# Designing a minibinder for NADH dehydrogenase 1 alpha subcomplex subunit 2

Target, NADH dehydrogenase [ubiquinone] 1 alpha subcomplex subunit 2 from Protostomia, possibly a single domain: MSVRLAGTALREIRIHVCQKSPASAGVRAFIENDYVGIKKANPQFPILIREASGIVPRVFARYEHGVERVATLEDLSRENVKSTITQLASQK

Starting design, a 63-residue minibinder: GSEENLPRLEPSPIYEDKGLIIVGLIFPLKKAKFPIKFELTPEEFKTEFEKKVLRYYEIIANN

In silico complex, binder last:
Amino acid sequence: MSVRLAGTALREIRIHVCQKSPASAGVRAFIENDYVGIKKANPQFPILIREASGIVPRVFARYEHGVERVATLEDLSRENVKSTITQLASQK
Amino acid sequence: GSEENLPRLEPSPIYEDKGLIIVGLIFPLKKAKFPIKFELTPEEFKTEFEKKVLRYYEIIANN
């Protein structure tokens, strides 16, 4: 099931990921399996990936009017990473 | 770009921050843009960067 981003208050997603750490395993699985499908369903929506050794996996959501929210992705499963992003897309 | 063996990539400036090399690339595939930023030690830049680019290209191109 793709994540709906169009028609929300959400304007940008940034995702931090470590290429090797166990803490980022769910984020890596999300990028490998879900990220492209979400981009294809939302081709004009900016989703930035930032990869760095040792980075703590997080997602940053930027909304209209300059609001920003941050959620940890540390130790989350692939599905919980997807759910976290879906939840952010439903917020303001 | 005119890179014959990779998809068209739109590079951003390479710069250093706190001893890391910061490289941003945009993969323009599947009618979309996939901006990916790498933070690399100098050693990772020398030895890992090309592999990282290929990995993301494969993820994007094959899904």

The site on the target consisted of an exposed strand, I47 to A52, a helical surface from I31 to K40, and nearby loop residues including P43 and S53. The binder's third strand paired with the target strand through backbone hydrogen bonds and set F34 against the helical surface. The binder's helix lay alongside, reaching target I31, E32, I49 and E51.

All structures here were computed, and every outcome came from a prediction of interface quality, with nothing measured. Each trial changed the working design, meaning the best so far, and was compared with it. Changes always refer to binder residues.

## The pairing strand and the helix beside it

Trial 1 combined A32→K, I36→V and E44→L, and scored far below the working design. On the binder's third strand, A32 had touched target P43 and I36 had rested on target I49, while E44 in the helix had hydrogen-bonded to target S53. The variant could not be placed reliably. Valine has less reach than isoleucine and a leucine side chain cannot hydrogen-bond, but the loss could not be assigned to one change.

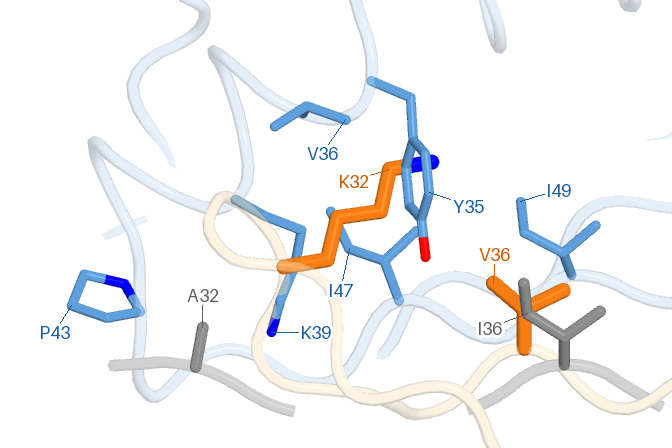
I36→V and A32→K laid onto the earlier pose near target Y35, P43 and I49, with old side chains gray, new ones orange and target residues blue. These views use one predicted model apiece and draw its polar contacts as dashes; the text follows the consensus of the predictions, so the two can differ.

In trial 2, K30→S with I59→M scored far below the working design. The binder's loop residue K30 had lain against target K40, like charge beside like, and I59 in the helix had packed against target I31 and E32. No dependable complex emerged. Any relief of repulsion may have been outweighed by exchanging a branched side chain for flexible methionine, though neither change was tested alone.

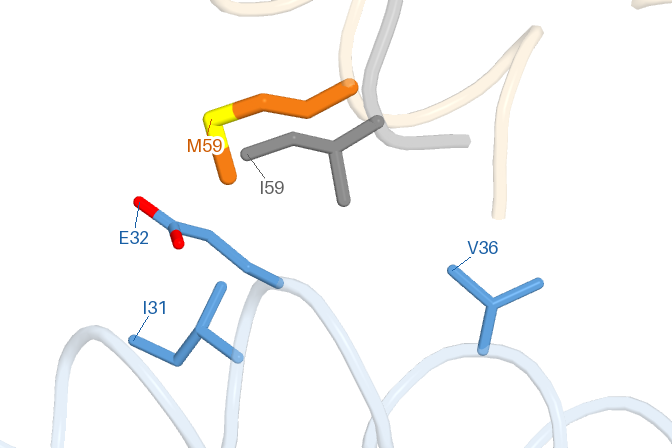
I59→M laid onto the earlier pose beside target I31, E32 and V36.

E39→P and E44→W put trial 3 far below the working design. Binder E39 had formed a salt bridge with target R50, touched A52 and bonded to the backbone of E51. The new binding mode was uncertain. Proline lacks the amide hydrogen used in strand pairing, and tryptophan is a bulky substitute for glutamate beside target S53, so either could have done the damage.

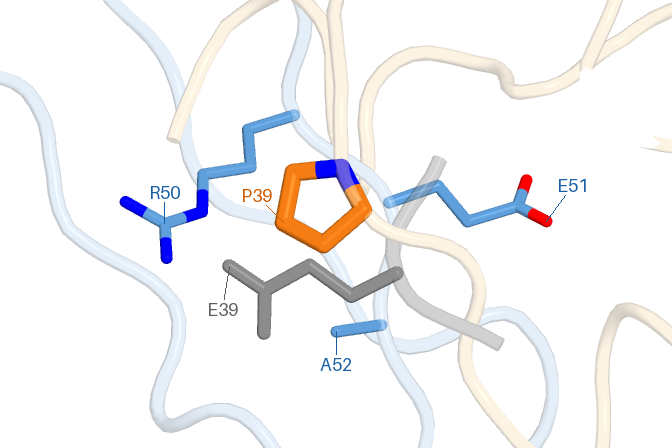
E39→P laid onto the earlier pose along target R50, E51 and A52.

Trial 4 made the single change Y56→A and scored far below the working design. From the binder's helix, the tyrosine had covered target I49 and E51 and hydrogen-bonded to E51. With alanine, the prediction found no trustworthy placement, probably because a methyl group could supply neither the ring's surface nor its hydroxyl.

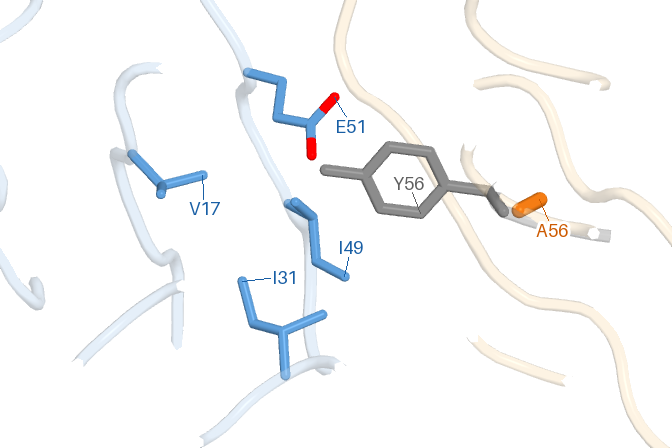
Y56→A with target V17, I31, I49 and E51.

## The binder's sheet and the residues facing the target strand

Trial 5, with S12→Q, P13→K and K37→E, scored above the working design, and all three changes were carried forward. Positions 12 and 13, on the binder's first strand, had no lasting contact with the target before or after. Position 37 kept its backbone bonds to target I49 and E51 and its packing against R50, and as glutamate it added a salt bridge to R50. Reversing a positive charge beside an arginine was the likeliest source of the gain, although it was not isolated.

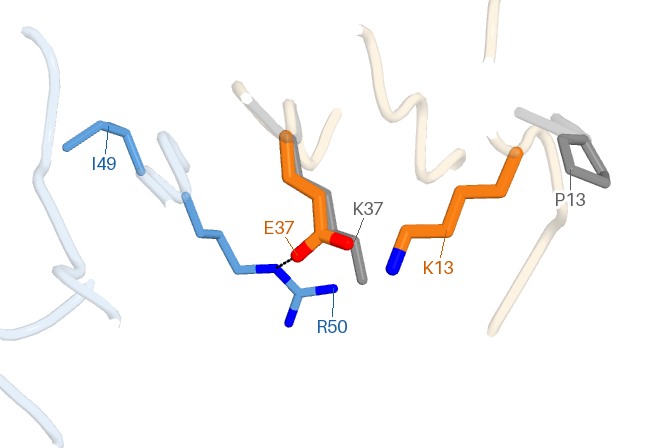
K37→E and P13→K, with target I49 and R50.

P11→I, in trial 6, scored far below the working design. Neither side chain at this first-strand position made steady contact with the target, yet the binder shifted. Binder A32 left target P43, K33 lost its backbone bond to target K39, and P35 left target L48. New contacts joined binder I22 to target L48, F34 to target K40 and E37 to target K39. The contacts did not explain the shift, which may have begun within the binder's own fold.

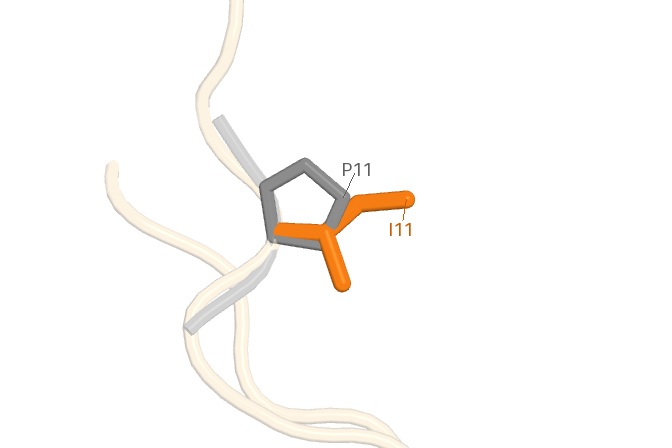
P11→I, with the old binder laid onto the new pose and no target residue close enough to draw.

With Y56→L, trial 7 scored far below the working design. Where the tyrosine had met target I49 and E51, there was now no reliable pose to inspect. Since leucine and alanine had both fared badly, a merely nonpolar residue seemed insufficient. The position probably needed the flat ring, the hydrogen bond to target E51, or both.

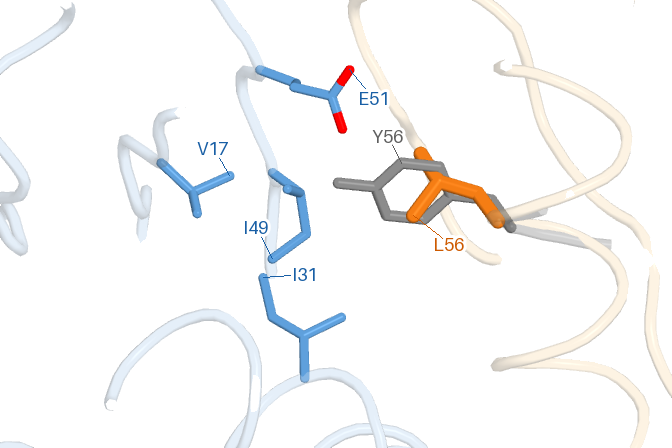
Y56→L laid onto the earlier pose among target V17, I31, I49 and E51.

Trial 8 paired P11→K with P35→A, scored above the working design and replaced it. Binder K11 made no steady target contact. A35 kept the backbone bond to target I49 and the packing on L48 but no longer touched I47. Nearby, target K39 gained a contact with binder A32 and lost its bond to the backbone of binder K33. Alanine may have suited the pairing strand better than proline, though the changes were not separated. Position 11 evidently could do without proline, at least in this combination.

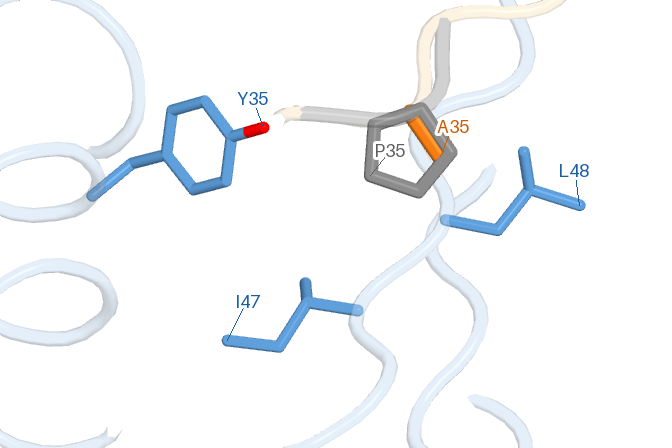
P35→A beside target Y35, I47 and L48.

## The target's helical surface and the flanks of the site

In trial 9, F34→D scored far below the working design. The phenylalanine on the binder's third strand had nestled among target Y35, V36 and K39, and the variant had no credible docking. An aromatic ring, a valine and the hydrocarbon stem of a lysine offer a largely nonpolar surface, where a short, charged aspartate was probably costly to bury.

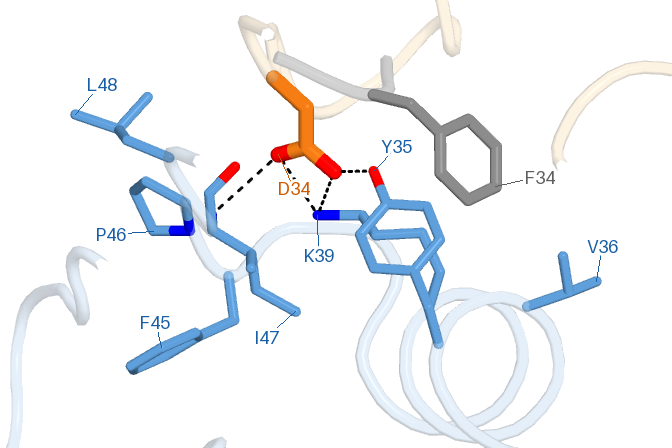
F34→D with target Y35, V36, K39 and I47 among the surrounding residues.

E39→N scored level with the working design in trial 10 and was not kept. Asparagine gave up the salt bridge to target R50 but packed against R50 and A52 and retained the backbone bond to target E51. Strand pairing therefore appeared to matter more here than charge, perhaps because binder E37 already gave the arginine a partner.

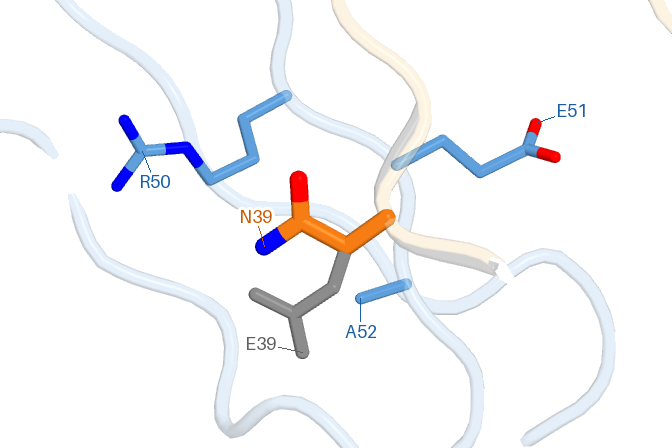
E39→N along target R50, E51 and A52.

Trial 11 tested E44→F, which scored far below the working design. The hydrogen bond to target S53 disappeared, and the ring found no stable partner. The binder also moved, losing the salt bridge from E39 to target R50, the contact of I59 with target I31, and the bond from N63 to the backbone of target E32. This suggested that the glutamate's polar contact helped position the binder, consistent with the earlier variants carrying leucine or tryptophan there.

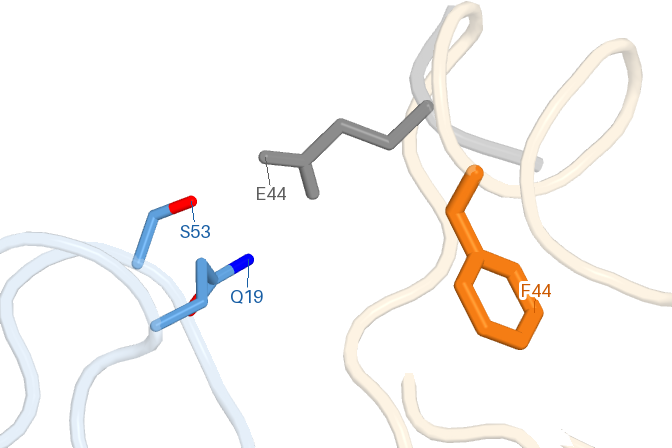
E44→F near target Q19 and S53.

P28→K lifted trial 12 above the working design and was carried forward. This residue on the binder's second strand had no persistent target contact in either form. Binder K30, however, withdrew from target K40, and K33 regained its backbone bond to target K39 as A32 lost contact with that residue. The benefit was plausibly indirect, with the adjoining loop relaxing so that two positive charges moved apart.

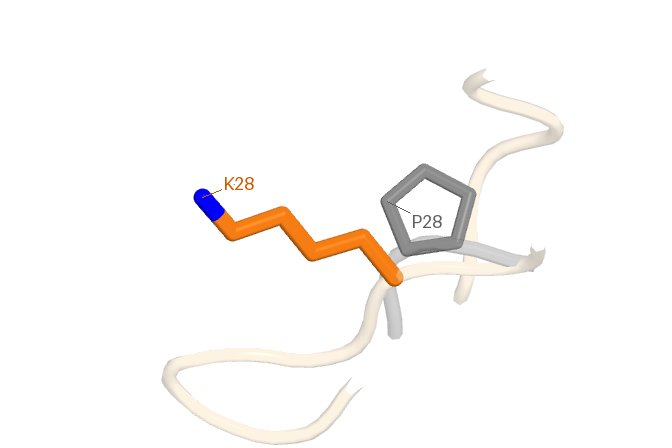
P28→K, with no target residue near enough to be shown.

Trial 13, F34→Q, scored far below the working design. Of the ring's target partners Y35, V36 and K39, glutamine kept only Y35. Binder I36 also lost its contact with target Y35, and Y56 came away from target I49. A neutral polar residue had now fared badly as well as a charged one, which pointed to hydrophobic packing as the missing feature.

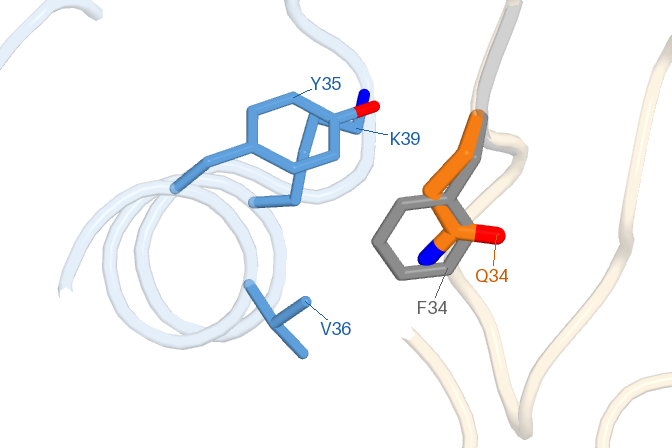
F34→Q facing target Y35, V36 and K39.

Together, K31→N, A32→T and N63→Q scored about even with the working design in trial 14, and none was retained. Binder position 31 still only grazed target P43 and Q44, while T32 kept target P43 and added K39. At the binder's C terminus, Q63 preserved the contacts with target E32, V36 and K40, added a bond to the backbone of I31 and touched N33. These extra contacts brought no predicted gain, perhaps because they lay at the rim, where water competes for polar groups.

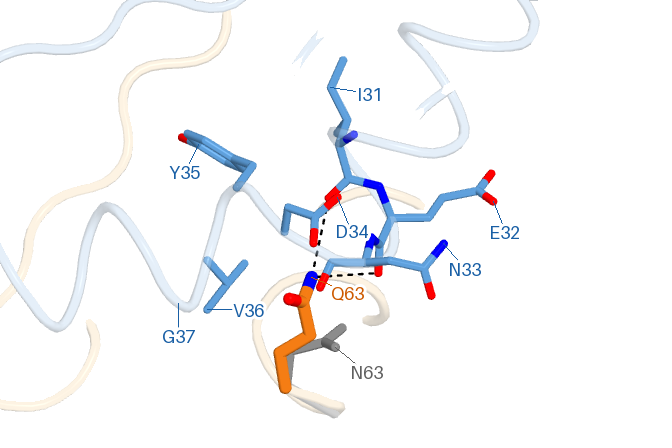
N63→Q beside target I31, E32, N33 and V36.

Trial 15 introduced K33→E, F34→W and I36→M, and scored below the working design. Binder E33 kept the bond to target K39, which was made through its backbone. Tryptophan still met target Y35, V36 and K39, but methionine only brushed target L48 and I49, where isoleucine had packed on Y35 and I49. Binder K31 gained a backbone bond to target Q44, and I59 lost target I31. Looser packing at position 36 was a plausible cause, though the larger ring or reversed charge could have contributed.

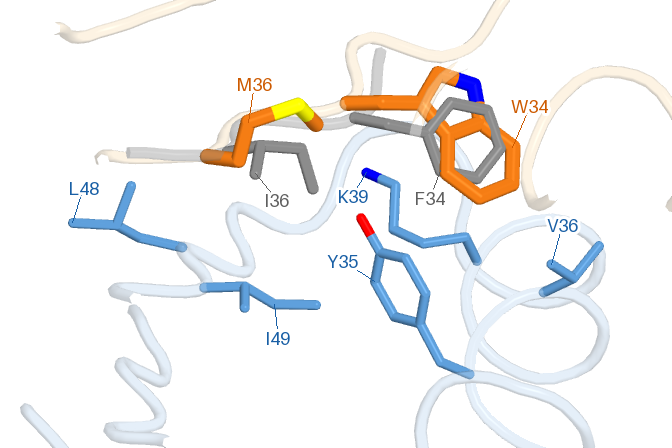
F34→W and I36→M with target Y35, V36, K39, L48 and I49.

## Side-chain packing along the helix and third strand

E44→H, I59→K and N63→I left trial 16 far below the working design. The original residues had bonded to target S53, packed on target I31 and E32, and bonded to the backbone of target E32, respectively. The variant's position could not be established. It placed a charge at a partly nonpolar contact and altered two hydrogen-bonding side chains, any of which might have mattered.

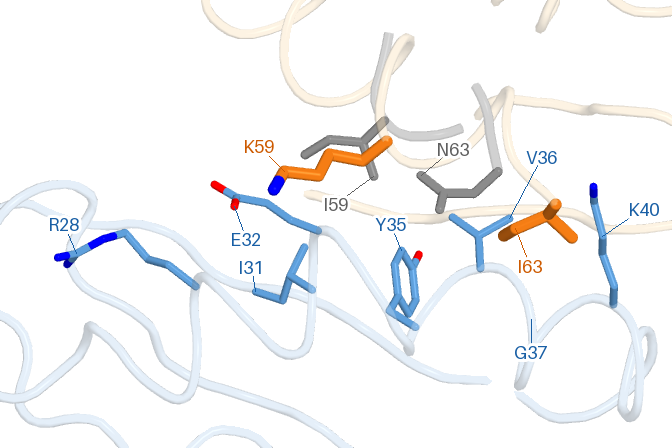
N63→I and I59→K laid onto the earlier pose near target I31, E32, V36 and K40.

In trial 17, I36→A with K52→I scored far below the working design. Binder I36 had packed against target Y35 and I49, and K52 in the helix had formed a salt bridge with target E51. No convincing complex was predicted. Alanine probably left a gap and isoleucine could not pair with the acid, but their shares of the loss remained unknown.

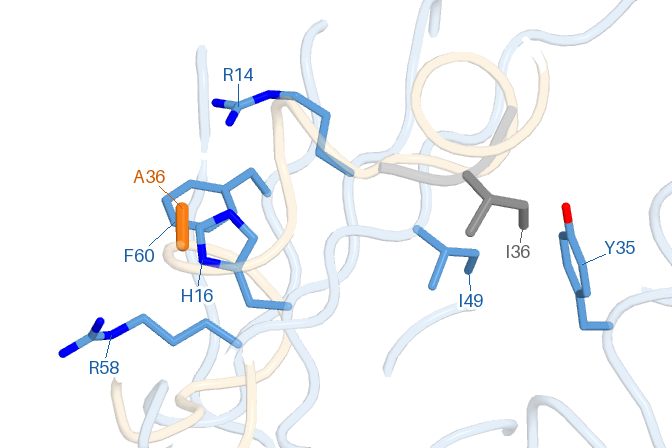
I36→A laid onto the earlier pose, with target residues including Y35 and I49.

Trial 18 made A32→L and A35→I and scored on a par with the working design, which stayed unchanged. Leucine touched target K40 as well as P43, while binder K33 lost its backbone bond to target K39. Isoleucine made the same contacts as alanine, packing on target L48 and pairing with the backbone of I49. Both positions seemed to have room for more bulk without profiting from it.

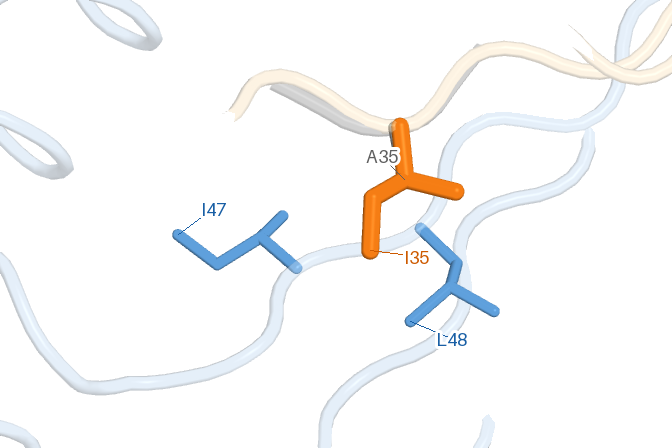
A35→I beside target I47 and L48.

F34→I scored below the working design in trial 19. Isoleucine held target Y35 and K39 but missed V36. Binder I36 lost target Y35, Y56 lost target I49, and R55 lost its salt bridge to target E32, although L29 gained target K40. The drop was smaller than with aspartate or glutamine, suggesting that hydrophobicity did part of the job and phenylalanine's size and shape did the rest.

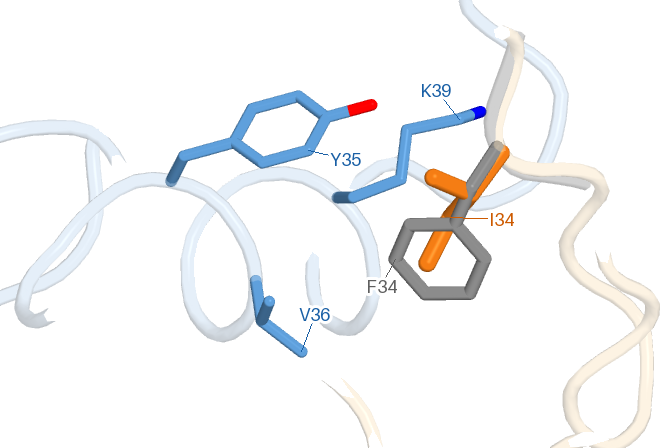
F34→I against target Y35, V36 and K39.

## The whole interface

The best design came from trial 12 and scored far above the start, with a confidently predicted interface. It carried P11→K, S12→Q, P13→K, P28→K, P35→A and K37→E.

Final design: GSEENLPRLEKQKIYEDKGLIIVGLIFKLKKAKFAIEFELTPEEFKTEFEKKVLRYYEIIANN

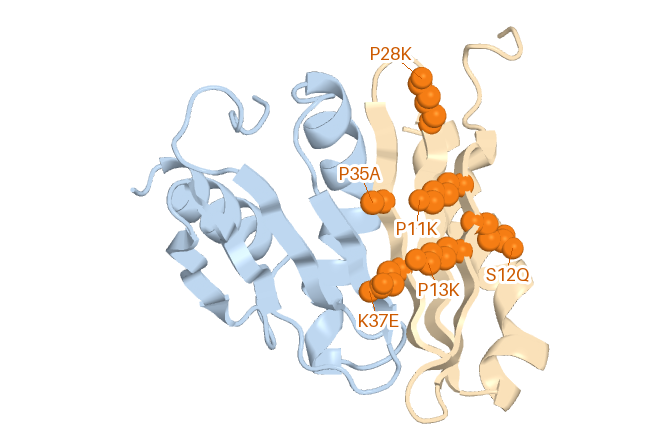
The final complex, with the target pale blue, the binder pale orange and side chains that differ from the start as orange spheres.

The predictions favored a binder strand whose positions 35, 37 and 39 paired with the backbone of target I49 and E51, probably helped by glutamate at 37 beside target R50. Single changes gave the clearest support to three binder side chains: phenylalanine at 34 against target Y35, V36 and K39, tyrosine at 56 against target I49 and E51, and glutamate at 44 bonding to target S53. Isoleucines at 36 and 59 and lysine at 52 also looked worth keeping, though that evidence came only from combined changes.

Binder positions 32, 35, 39 and 63 tolerated some substitution, but added bulk or rim contacts earned nothing. Every improvement included replacing a proline in a binder strand, and one coincided with binder K30 leaving target K40. Removing proline was no guarantee, as isoleucine at 11 showed. Above all, the predictions favored avoiding polar residues at 34, small or aliphatic residues at 56, and bulky hydrophobic residues at 44.